# Designing a nanobody against the ribonuclease P protein

The target is the protein component of bacterial ribonuclease P: MLPRSHRLNKKQDIEKVFRFGRSVYVGNLGLRLAPNKLPVSRFTVVVSLKVSKKAVERNRLKRRLREILRQEIMPAVKNGIDGLILTQKPLLELSFDELKQQTITLFKKARLI

The starting nanobody, numbered sequentially rather than by an antibody scheme: QVQLVETGGGLVQAGGSLRLSCVASGGISKIQSIGWFRQAPGKERDFVAGIDLKNGKAYYQDSVKGRFTISRDNAKNTVYLQMNSLKPEDTAVYYCKAQDSESYDFDYQKYVWGRGTLVTVSS

Structure prediction before any mutation:
């Protein structure tokens, strides 16, 4: 879904952002972010067992958020940022358009777009 | 409420060393990690080093790796930043930050900052 160079996927990089990044929230959606030293921004979507014990539901939410990132965020986002997209259970109930609007609002609040 | 107090800042010549202390008090059992950040005049606050308080893993910004060492003393609720081989570029106000561990994947109101301590490195 996201190009490989824009995927935040190494455990140590994810842990650094999780522990020491700054956080912004809109409803049940959060963004934790920290500077990187790369010419691009990288993201990962975190959907834990607290959101759903069903892998199908967690994977569906991940796919929807990754598509929103690809469509709406990546074309305009500031570079040089590593980010974690944090989620809570009520996001499972949102329509795609509702999730999209919350994601756009989140990235604007974070001043990344 | 967690409170953080930084000490150990001061004036030092290039090549010298300082040790900063971040003393935590209040609801400290909830703290997941403590990190050091710095802000030079006219710049944004940048990450320097951090430590995960559960497993002891340390993290460093590339520009300080090998020169700075973060450590903890659980008995004193203190995190230290040992800064060696200091350069004029290290001049900044240094802040410690505590990250609350209550949330797992979704953090709301998850951090507190100390007041900062000034480090000046003269050439």
């Amino acid at each position: 879904m996201l190009p490989r160079s824009h995927r935040l996927n190494k455990k140590q990089d994810i842990e650094k952002v999780f522990r020491f990044g700054r956080s912004v929230y809109v409803g049940n959606l959060g963004l934790r972010l920290a500077p990187n030293k790369l010419p691009v921004s990288r993201f990962t979507v975190v959907v834990s067992l607290k959101v759903s014990k069903k892998a199908v539901e967690r994977n569906r939410l991940k796919r929807r958020l990754r598509e929103i990132l690809r469509q709406e965020i990546m074309p305009a986002v500031k570079n040089g940022i590593d980010g974690l997209i944090l989620t809570q259970k009520p996001l499972l109930e949102l329509s795609f358009d509702e999730l999209k609007q919350q994601t756009i609002t989140l990235f604007k609040k974070a001043r990344l777009i | 409420q967690v409170q953080l107090v930084e000490t150990g800042g001061g004036l030092v010549q290039a090549g010298g060393s300082l040790r900063l202390s971040c003393v935590a008090s209040g609801g400290i059992s909830k703290i997941q990690s403590i990190g050091w950040f710095r802000q030079a005049p006219g710049k944004e606050r940048d990450f320097v080093a951090g430590i995960d308080l559960k497993n002891g893993k340390a993290y460093y910004q590339d520009s300080v790796k090998g020169r700075f060492t973060i450590s903890r003393d659980n008995a004193k609720n203190t995190v230290y930043l040992q800064m060696n081989s200091l350069k004029p570029e290290d001049t900044a106000v240094y802040y410690c930050k505590a990250q609350d561990s209550e949330s797992y994947d979704f953090d709301y109101q998850k951090y507190v900052w100390g007041r900062g301590t000034l480090v000046t490195v003269s050439s």

Every structure here is a prediction, and each effect comes from comparing modelled interfaces, with nothing measured at the bench.

## Round 1: Q99K

We begin in the binder's CDR3 with Q99K, and predicted affinity is lower. Neither the starting design nor this variant can be placed reliably on the target, so we have no contacts to explain the difference. The starting design remains our best so far, the incumbent.

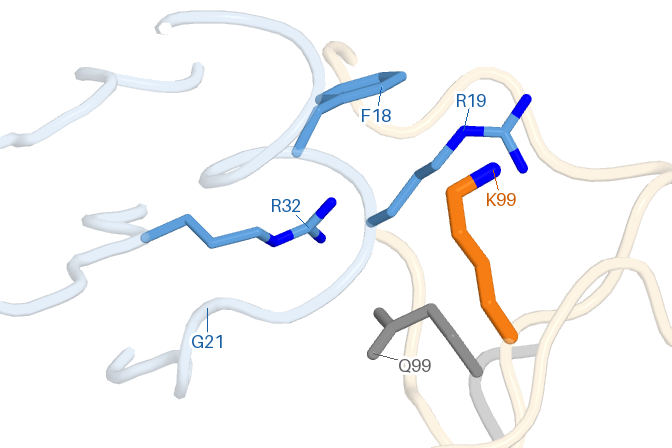
Q99K beside target F18, R19, G21 and R32, with the old side chain gray, the new one orange and target residues blue. Each close-up shows one of several predicted models, with close polar atoms joined by dashes; the discussion ignores those that don't recur across predictions.

## Round 2: Q109V

Q109V, also in CDR3, is expected to enhance affinity. We now have a credible pose, with the valine resting against target R32. Valine favors an extended backbone and can pack against the hydrocarbon part of an arginine, either of which may help the loop settle. This is our new incumbent.

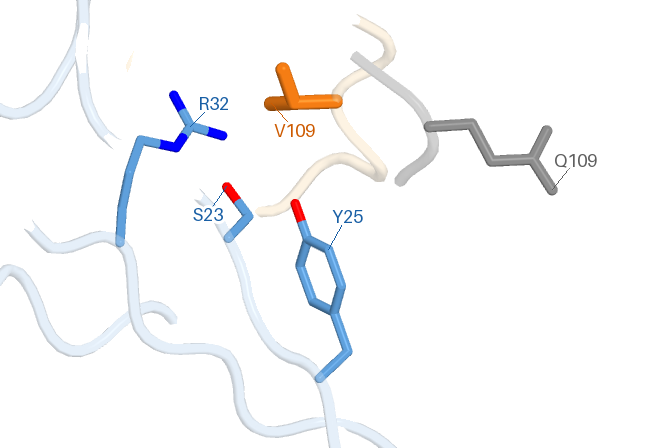
Q109V near target S23, Y25 and R32, with the old binder laid onto the new pose.

## Round 3: S101G, F106Y

The calculation disfavors the CDR3 pair S101G and F106Y. In the incumbent, S101 touches target F18 and hydrogen-bonds to R32, while F106 lies on a patch formed by target Y25, N28, L29, G30, L86, T87 and Q88. The variant has no dependable pose. Glycine may loosen the loop, or the added hydroxyl may fit the patch poorly. We keep neither.

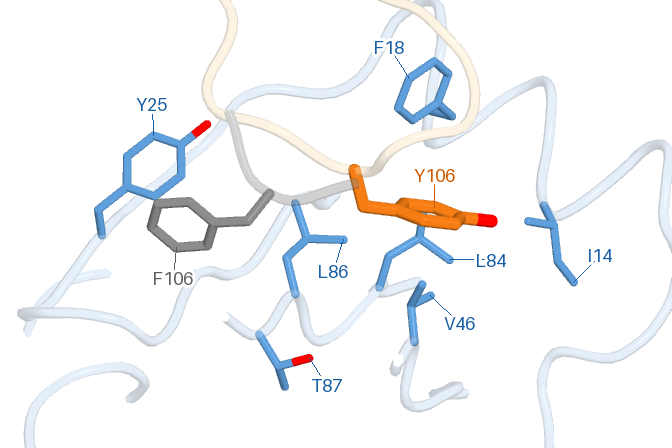
F106Y laid onto the earlier design's pose, near target F18, Y25, L86 and T87.

## Round 4: Q99I, Y104I

With Q99I and Y104I in CDR3, predicted affinity is lower. Q99 hydrogen-bonds to the backbone of target F18 and R19, whereas isoleucine simply leans on F20. Binder position 104 touches target F18 either way. The lost hydrogen bonds are a plausible cause, though the substitutions are not separated. The incumbent stands.

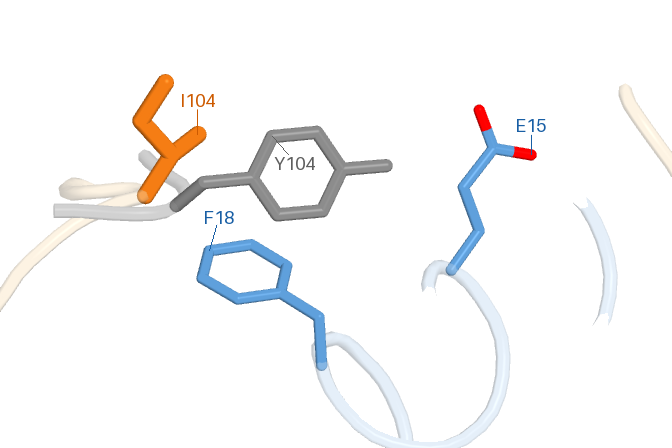
Y104I beside target E15 and F18.

## Round 5: D52N

D52N, in CDR2, is expected to reduce affinity. The aspartate forms a salt bridge with target R19, and the neutral asparagine only grazes R19 and E15. Salt bridges from binder D46 to target K37 and binder K57 to target E15 also disappear. This pose seems to rely on charge pairing, and D52 stays.

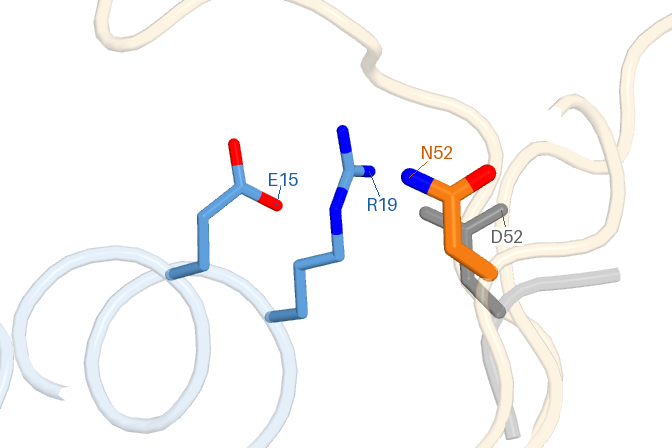
D52N with target E15 and R19.

## Round 6: I34V, D52N, D107F

Now we combine I34V in CDR1, D52N in CDR2 and D107F in CDR3, and predicted affinity is higher. The pose shifts. D107 offered a backbone hydrogen bond to target Y25; F107 keeps it, adds another to R32, and covers the patch between Y25 and L86 that binder F106 occupied earlier. N52 trades the salt bridge to target R19 for a hydrogen bond to E15, and binder Q99 picks up R19. Position 34 stays at the fringe of target F20.

Burying the new ring is the likeliest gain, though nothing here isolates it. Notice that D52N, disfavored alone, is carried forward with the other two in a different pose.

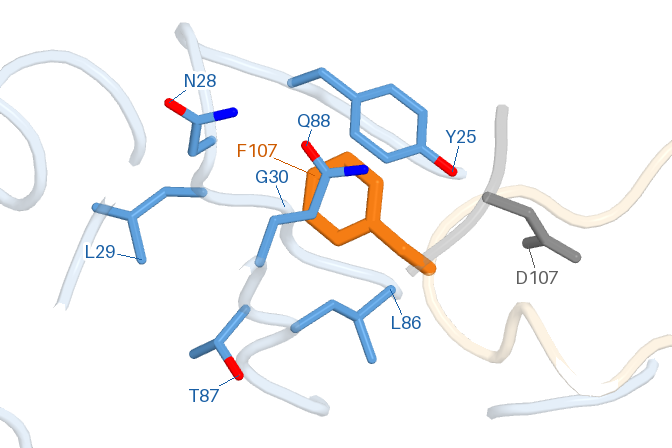
D107F against target Y25, N28, L29, G30, L86, T87 and Q88.

## Round 7: I51R, N52E, F107H, Y108V

I51R and N52E in CDR2, with F107H and Y108V in CDR3, make predicted affinity much lower. The pose moves again. E52 puts a negative charge next to target E15, where asparagine had a hydrogen bond. H107 leaves the phenylalanine's patch almost entirely, and V108 gives up the tyrosine's packing on target Y25. Position 51 is peripheral throughout. Repulsion and lost packing probably both contribute, and we discard the set.

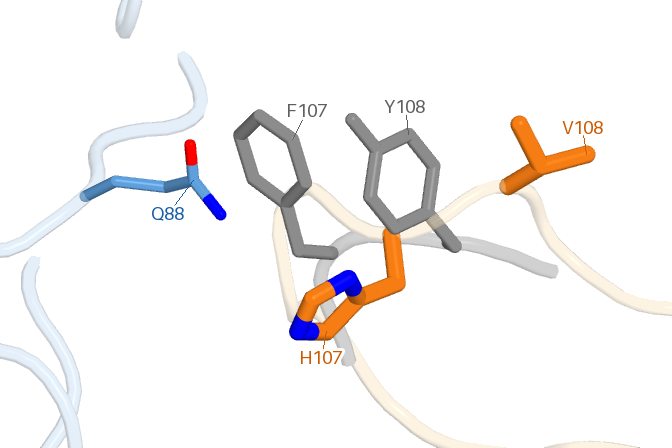
F107H and Y108V near target Q88, with the old binder laid onto the new pose.

## Round 8: Q32Y, Y111D

The calculation favors Q32Y in CDR1 together with Y111D in CDR3. Binder position 32 only brushes target R19, before and after. Y111 made glancing contacts, but D111 forms a salt bridge with target R32. Meanwhile binder F37 packs on target F20, and binder K97 hydrogen-bonds to the backbone of F20 and G21. These gains seem to outweigh losses such as the bridge from binder D62 to target K37. Both substitutions join the incumbent.

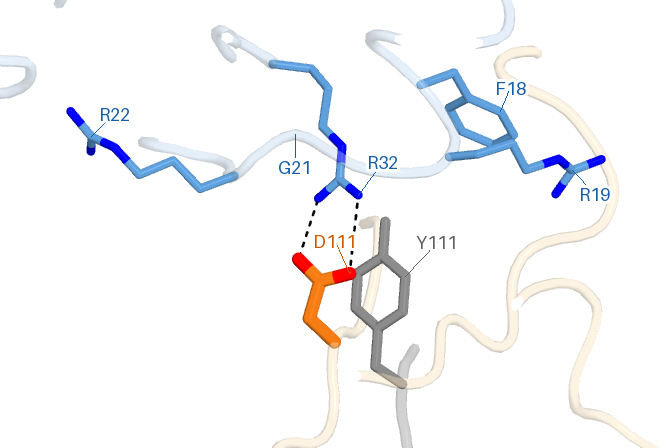
Y111D near target F18, R19, G21 and R32.

## Round 9: G50V, K97R, S101P, F107L

G50V in CDR2, plus K97R, S101P and F107L in CDR3, is expected to reduce affinity sharply. No reliable pose remains, so we can only consider what is disturbed. K97 bonds to the target backbone, S101 uses its own backbone to bond to target R19, and F107 covers its patch. Proline restricts the loop, leucine removes a ring, and valine adds bulk near target F20. We cannot assign the blame, and the incumbent holds.

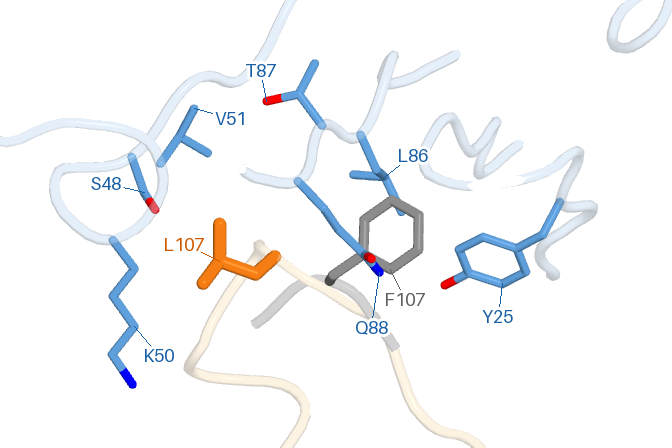
F107L with target Y25, L86, T87 and Q88.

## Round 10: Y59F, K97H, Y108A, V109D

Predicted affinity is far lower with Y59F in CDR2 and K97H, Y108A and V109D in CDR3. F59 actually extends its packing from target F20 to E15 and K16. But H97 loses the lysine's hydrogen bonds, and A108 hardly reaches target Y25. D109 abandons the valine's packing on target F18 and R32 and its backbone bond to Y25. The CDR3 losses probably dominate, so nothing is kept.

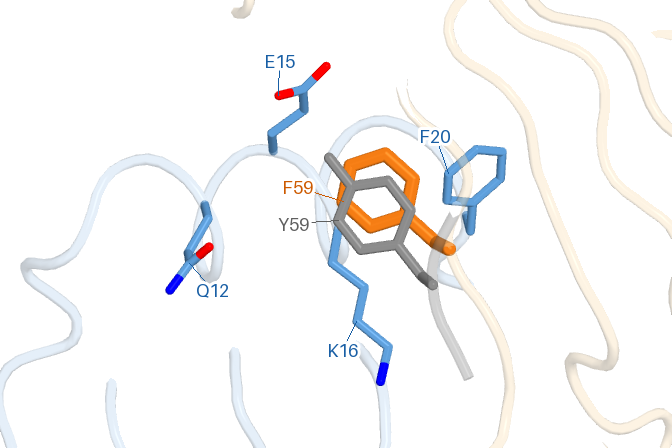
Y59F beside target Q12, E15, K16 and F20.

## Round 11: Q99F

On its own, Q99F in CDR3 is strongly disfavored by the calculation. Phenylalanine packs on target F18 and R19, as glutamine does, but cannot replace its hydrogen bonds to them. Binder N52 and S101 lose their hydrogen bonds too. With lysine and isoleucine also appearing in disfavored variants, we can infer that this site suits a neutral amide. Q99 stays.

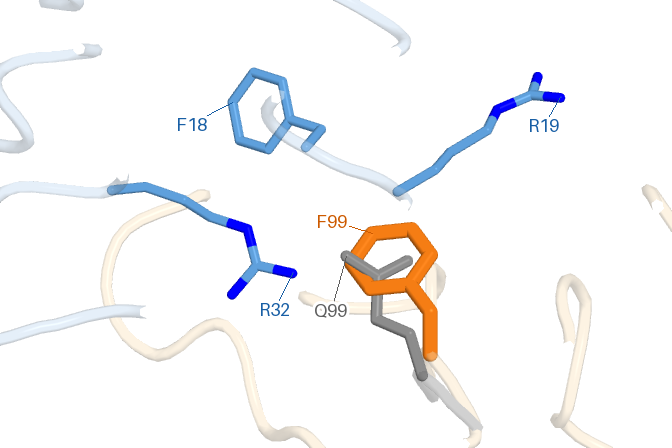
Q99F near target F18, R19 and R32.

## Round 12: S101Q, E102I, V109M, D111W

The CDR3 set S101Q, E102I, V109M and D111W is expected to reduce affinity greatly. Positions 101 and 102 both lose their backbone bonds to target R19. M109 still packs on target F18 and R32, but without the backbone bond to Y25, and W111 forfeits the salt bridge to R32. Larger or greasier side chains apparently cannot make up for this polar network. We keep the incumbent.

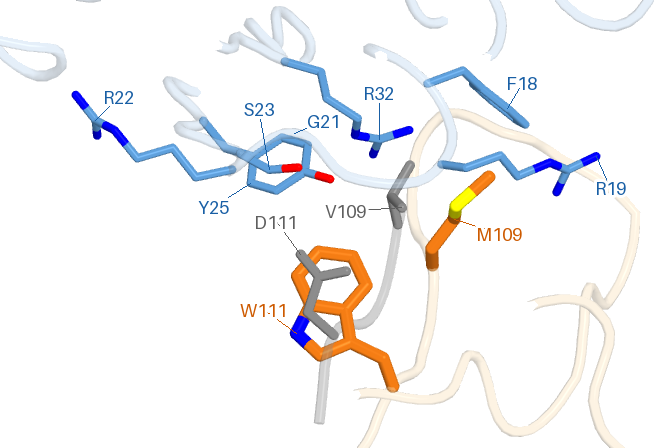
V109M and D111W near target F18, S23, Y25 and R32.

## Round 13: Y32R, K57R, S101I, F107L

For Y32R in CDR1, K57R in CDR2, and S101I and F107L in CDR3, predicted affinity is lower. Binder position 32 remains marginal, and R57 gains a contact with target Q12. I101 still touches target F18 but loses the backbone bond to R19. L107 keeps its backbone bond to target Y25, yet packs only on L86 and Q88, suggesting that leucine covers too little of the patch. None is carried forward.

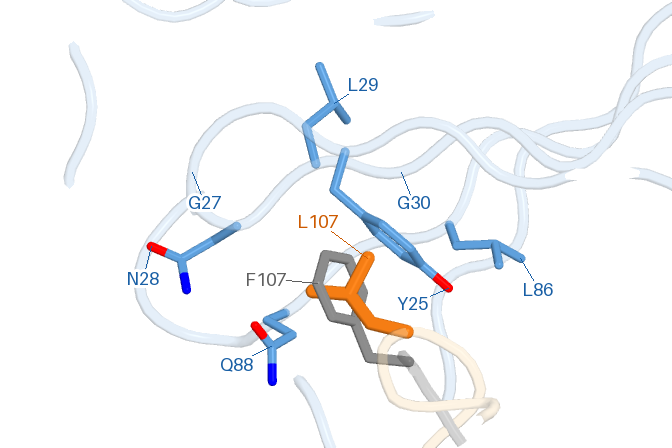
F107L against target Y25, N28, L29, G30, L86 and Q88.

## Round 14: I31L, S33A, Y108P

I31L and S33A in CDR1, with Y108P in CDR3, leave predicted affinity about the same. Position 31 has no lasting contact in either form. A33 packs on target R19 and F20 as serine does, and P108 still meets target Y25. Elsewhere, gains and losses may cancel: binder D105 gains a hydrogen bond to target S48, while F107 loses its bond to Y25. The incumbent is unchanged.

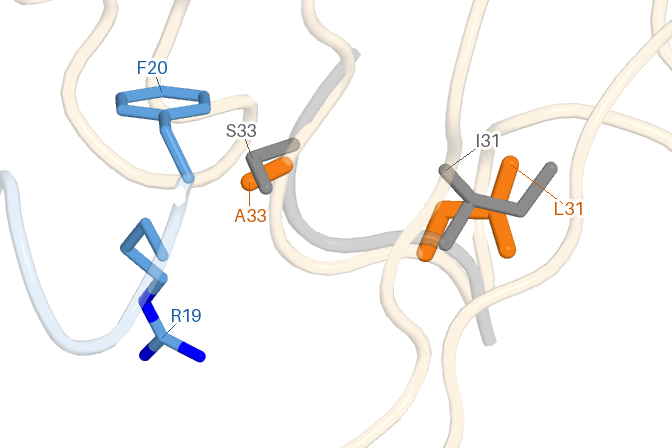
S33A and I31L, with target R19 and F20.

## Round 15: F106D

Predicted affinity is higher with F106D in CDR3. Since the pose shifted, F106 has moved off its original patch and now lies against target K50, in a loop. Aspartate turns that contact into a salt bridge, and binder D62 regains its bridge to target K37. A carboxylate appears to suit this lysine better than a ring does. We adopt D106.

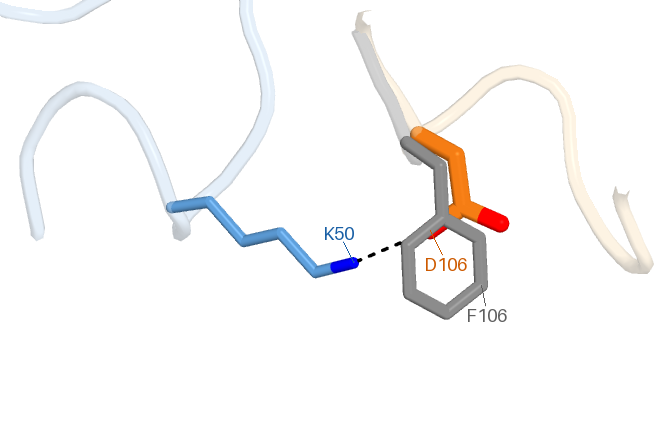
F106D beside target K50.

## Round 16: S33A, K54R, A58L, D100S

S33A in CDR1, K54R and A58L in CDR2, and D100S in CDR3 are together favored by the calculation. A33 still packs on target R19 and F20, though without a hydrogen bond that serine makes to the R19 backbone in the incumbent. The other positions have no persistent target contact, and binder Q99 loses its bond to the backbone of target F18. The contacts do not explain this gain, but all four substitutions go forward.

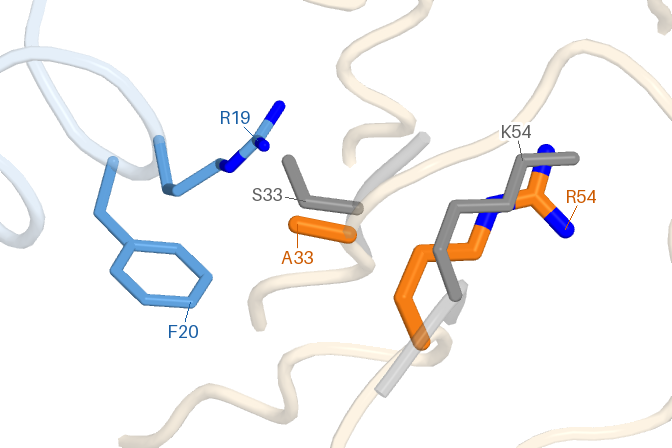
S33A and K54R, with target R19 and F20.

## Round 17: G50M, I51H, N52G, D105L

The calculation heavily disfavors G50M, I51H and N52G in CDR2 combined with D105L in CDR3. G52 cannot make the asparagine's hydrogen bond to target E15. M50 only skims the target, H51 drifts clear, and L105 touches target S48 just as aspartate does. Binder A33, Y59 and K97 also lose contacts around target K16 and F20, so the CDR2 changes may unsettle the fit against that helix. The incumbent stays.

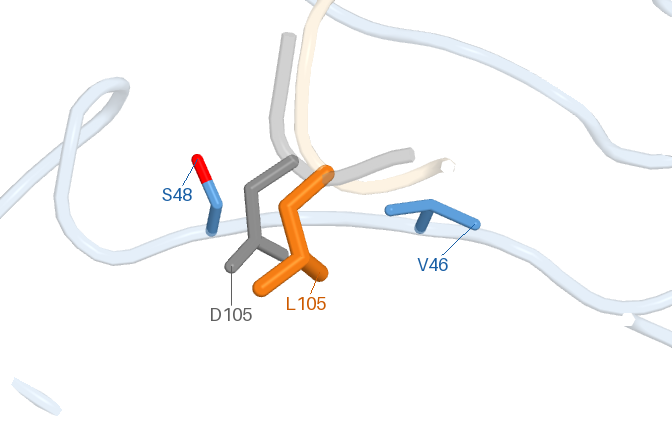
D105L near target V46 and S48.

## Round 18: F107N

F107N in CDR3 is expected to reduce affinity. Asparagine makes only faint contact with target Y25 and Q88, losing both the broad packing and the backbone bond. Binder Y108 reaches over to Q88, apparently without making up the loss. This single substitution supports what the histidine and leucine variants suggested: the patch prefers a large, nonpolar ring. We retain F107.

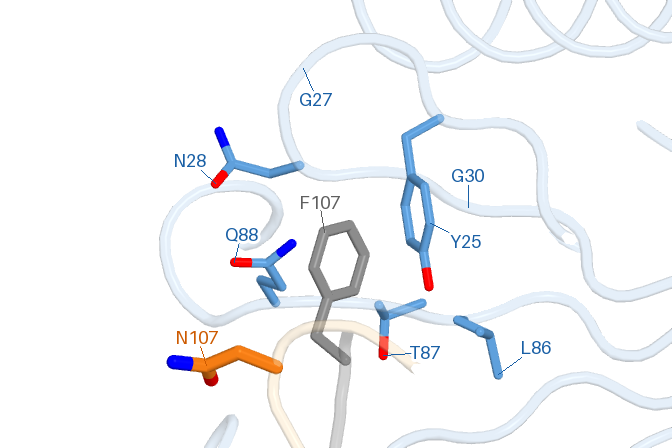
F107N near target Y25, N28, G30, L86, T87 and Q88.

## What this target wants from a binder

Our best design is the incumbent from round 16. It has a confidently modelled interface and a much higher predicted affinity than the start, and it carries Q32Y, S33A, I34V, D52N, K54R, A58L, D100S, F106D, D107F, Q109V and Y111D.

Its sequence is: QVQLVETGGGLVQAGGSLRLSCVASGGISKIYAVGWFRQAPGKERDFVAGINLRNGKLYYQDSVKGRFTISRDNAKNTVYLQMNSLKPEDTAVYYCKAQSSESYDDFYVKDVWGRGTLVTVSS

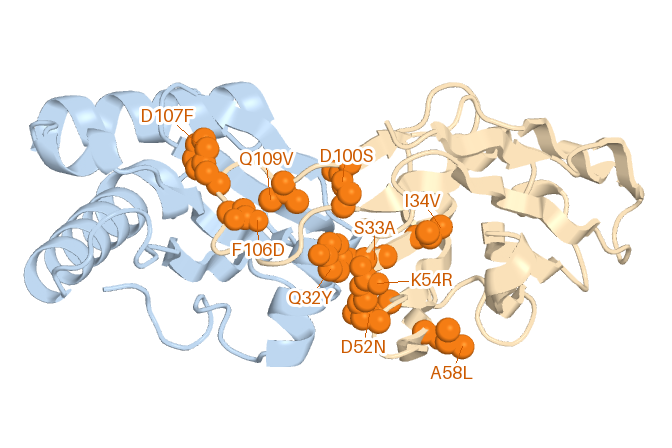
The final complex, with the target pale blue, the binder pale orange and side chains that differ from the start as orange spheres.

The predictions favor a CDR3 that lies along the target's strands. Binder F107 covers the patch between target Y25 and L86, Y108 rests on Y25, and the compact, nonpolar V109 packs on F18 and R32. The backbones of binder 107 and 109 bond to target Y25, while binder Y104 packs on target I14, F18, V46 and L84.

At the target helix, they favor polar groups amid the packing. Binder Q99 and the backbones of S101 and E102 bond to target R19, binder K97 to the backbone of F20 and G21, and binder N52 to E15. Binder A33, F37, F47 and Y59 surround target F20. They also favor well-placed acids, with binder D106 facing target K50 and D111 facing R32.

The calculations argue against replacing Q99 or putting a smaller or polar residue at 107. More tentatively, since these changes came in groups, they disfavor replacing K97 or S101, placing an acid at 109, and setting a negative charge beside target E15. And as positions 52 and 106 show, the side chain they favor can change when the pose does.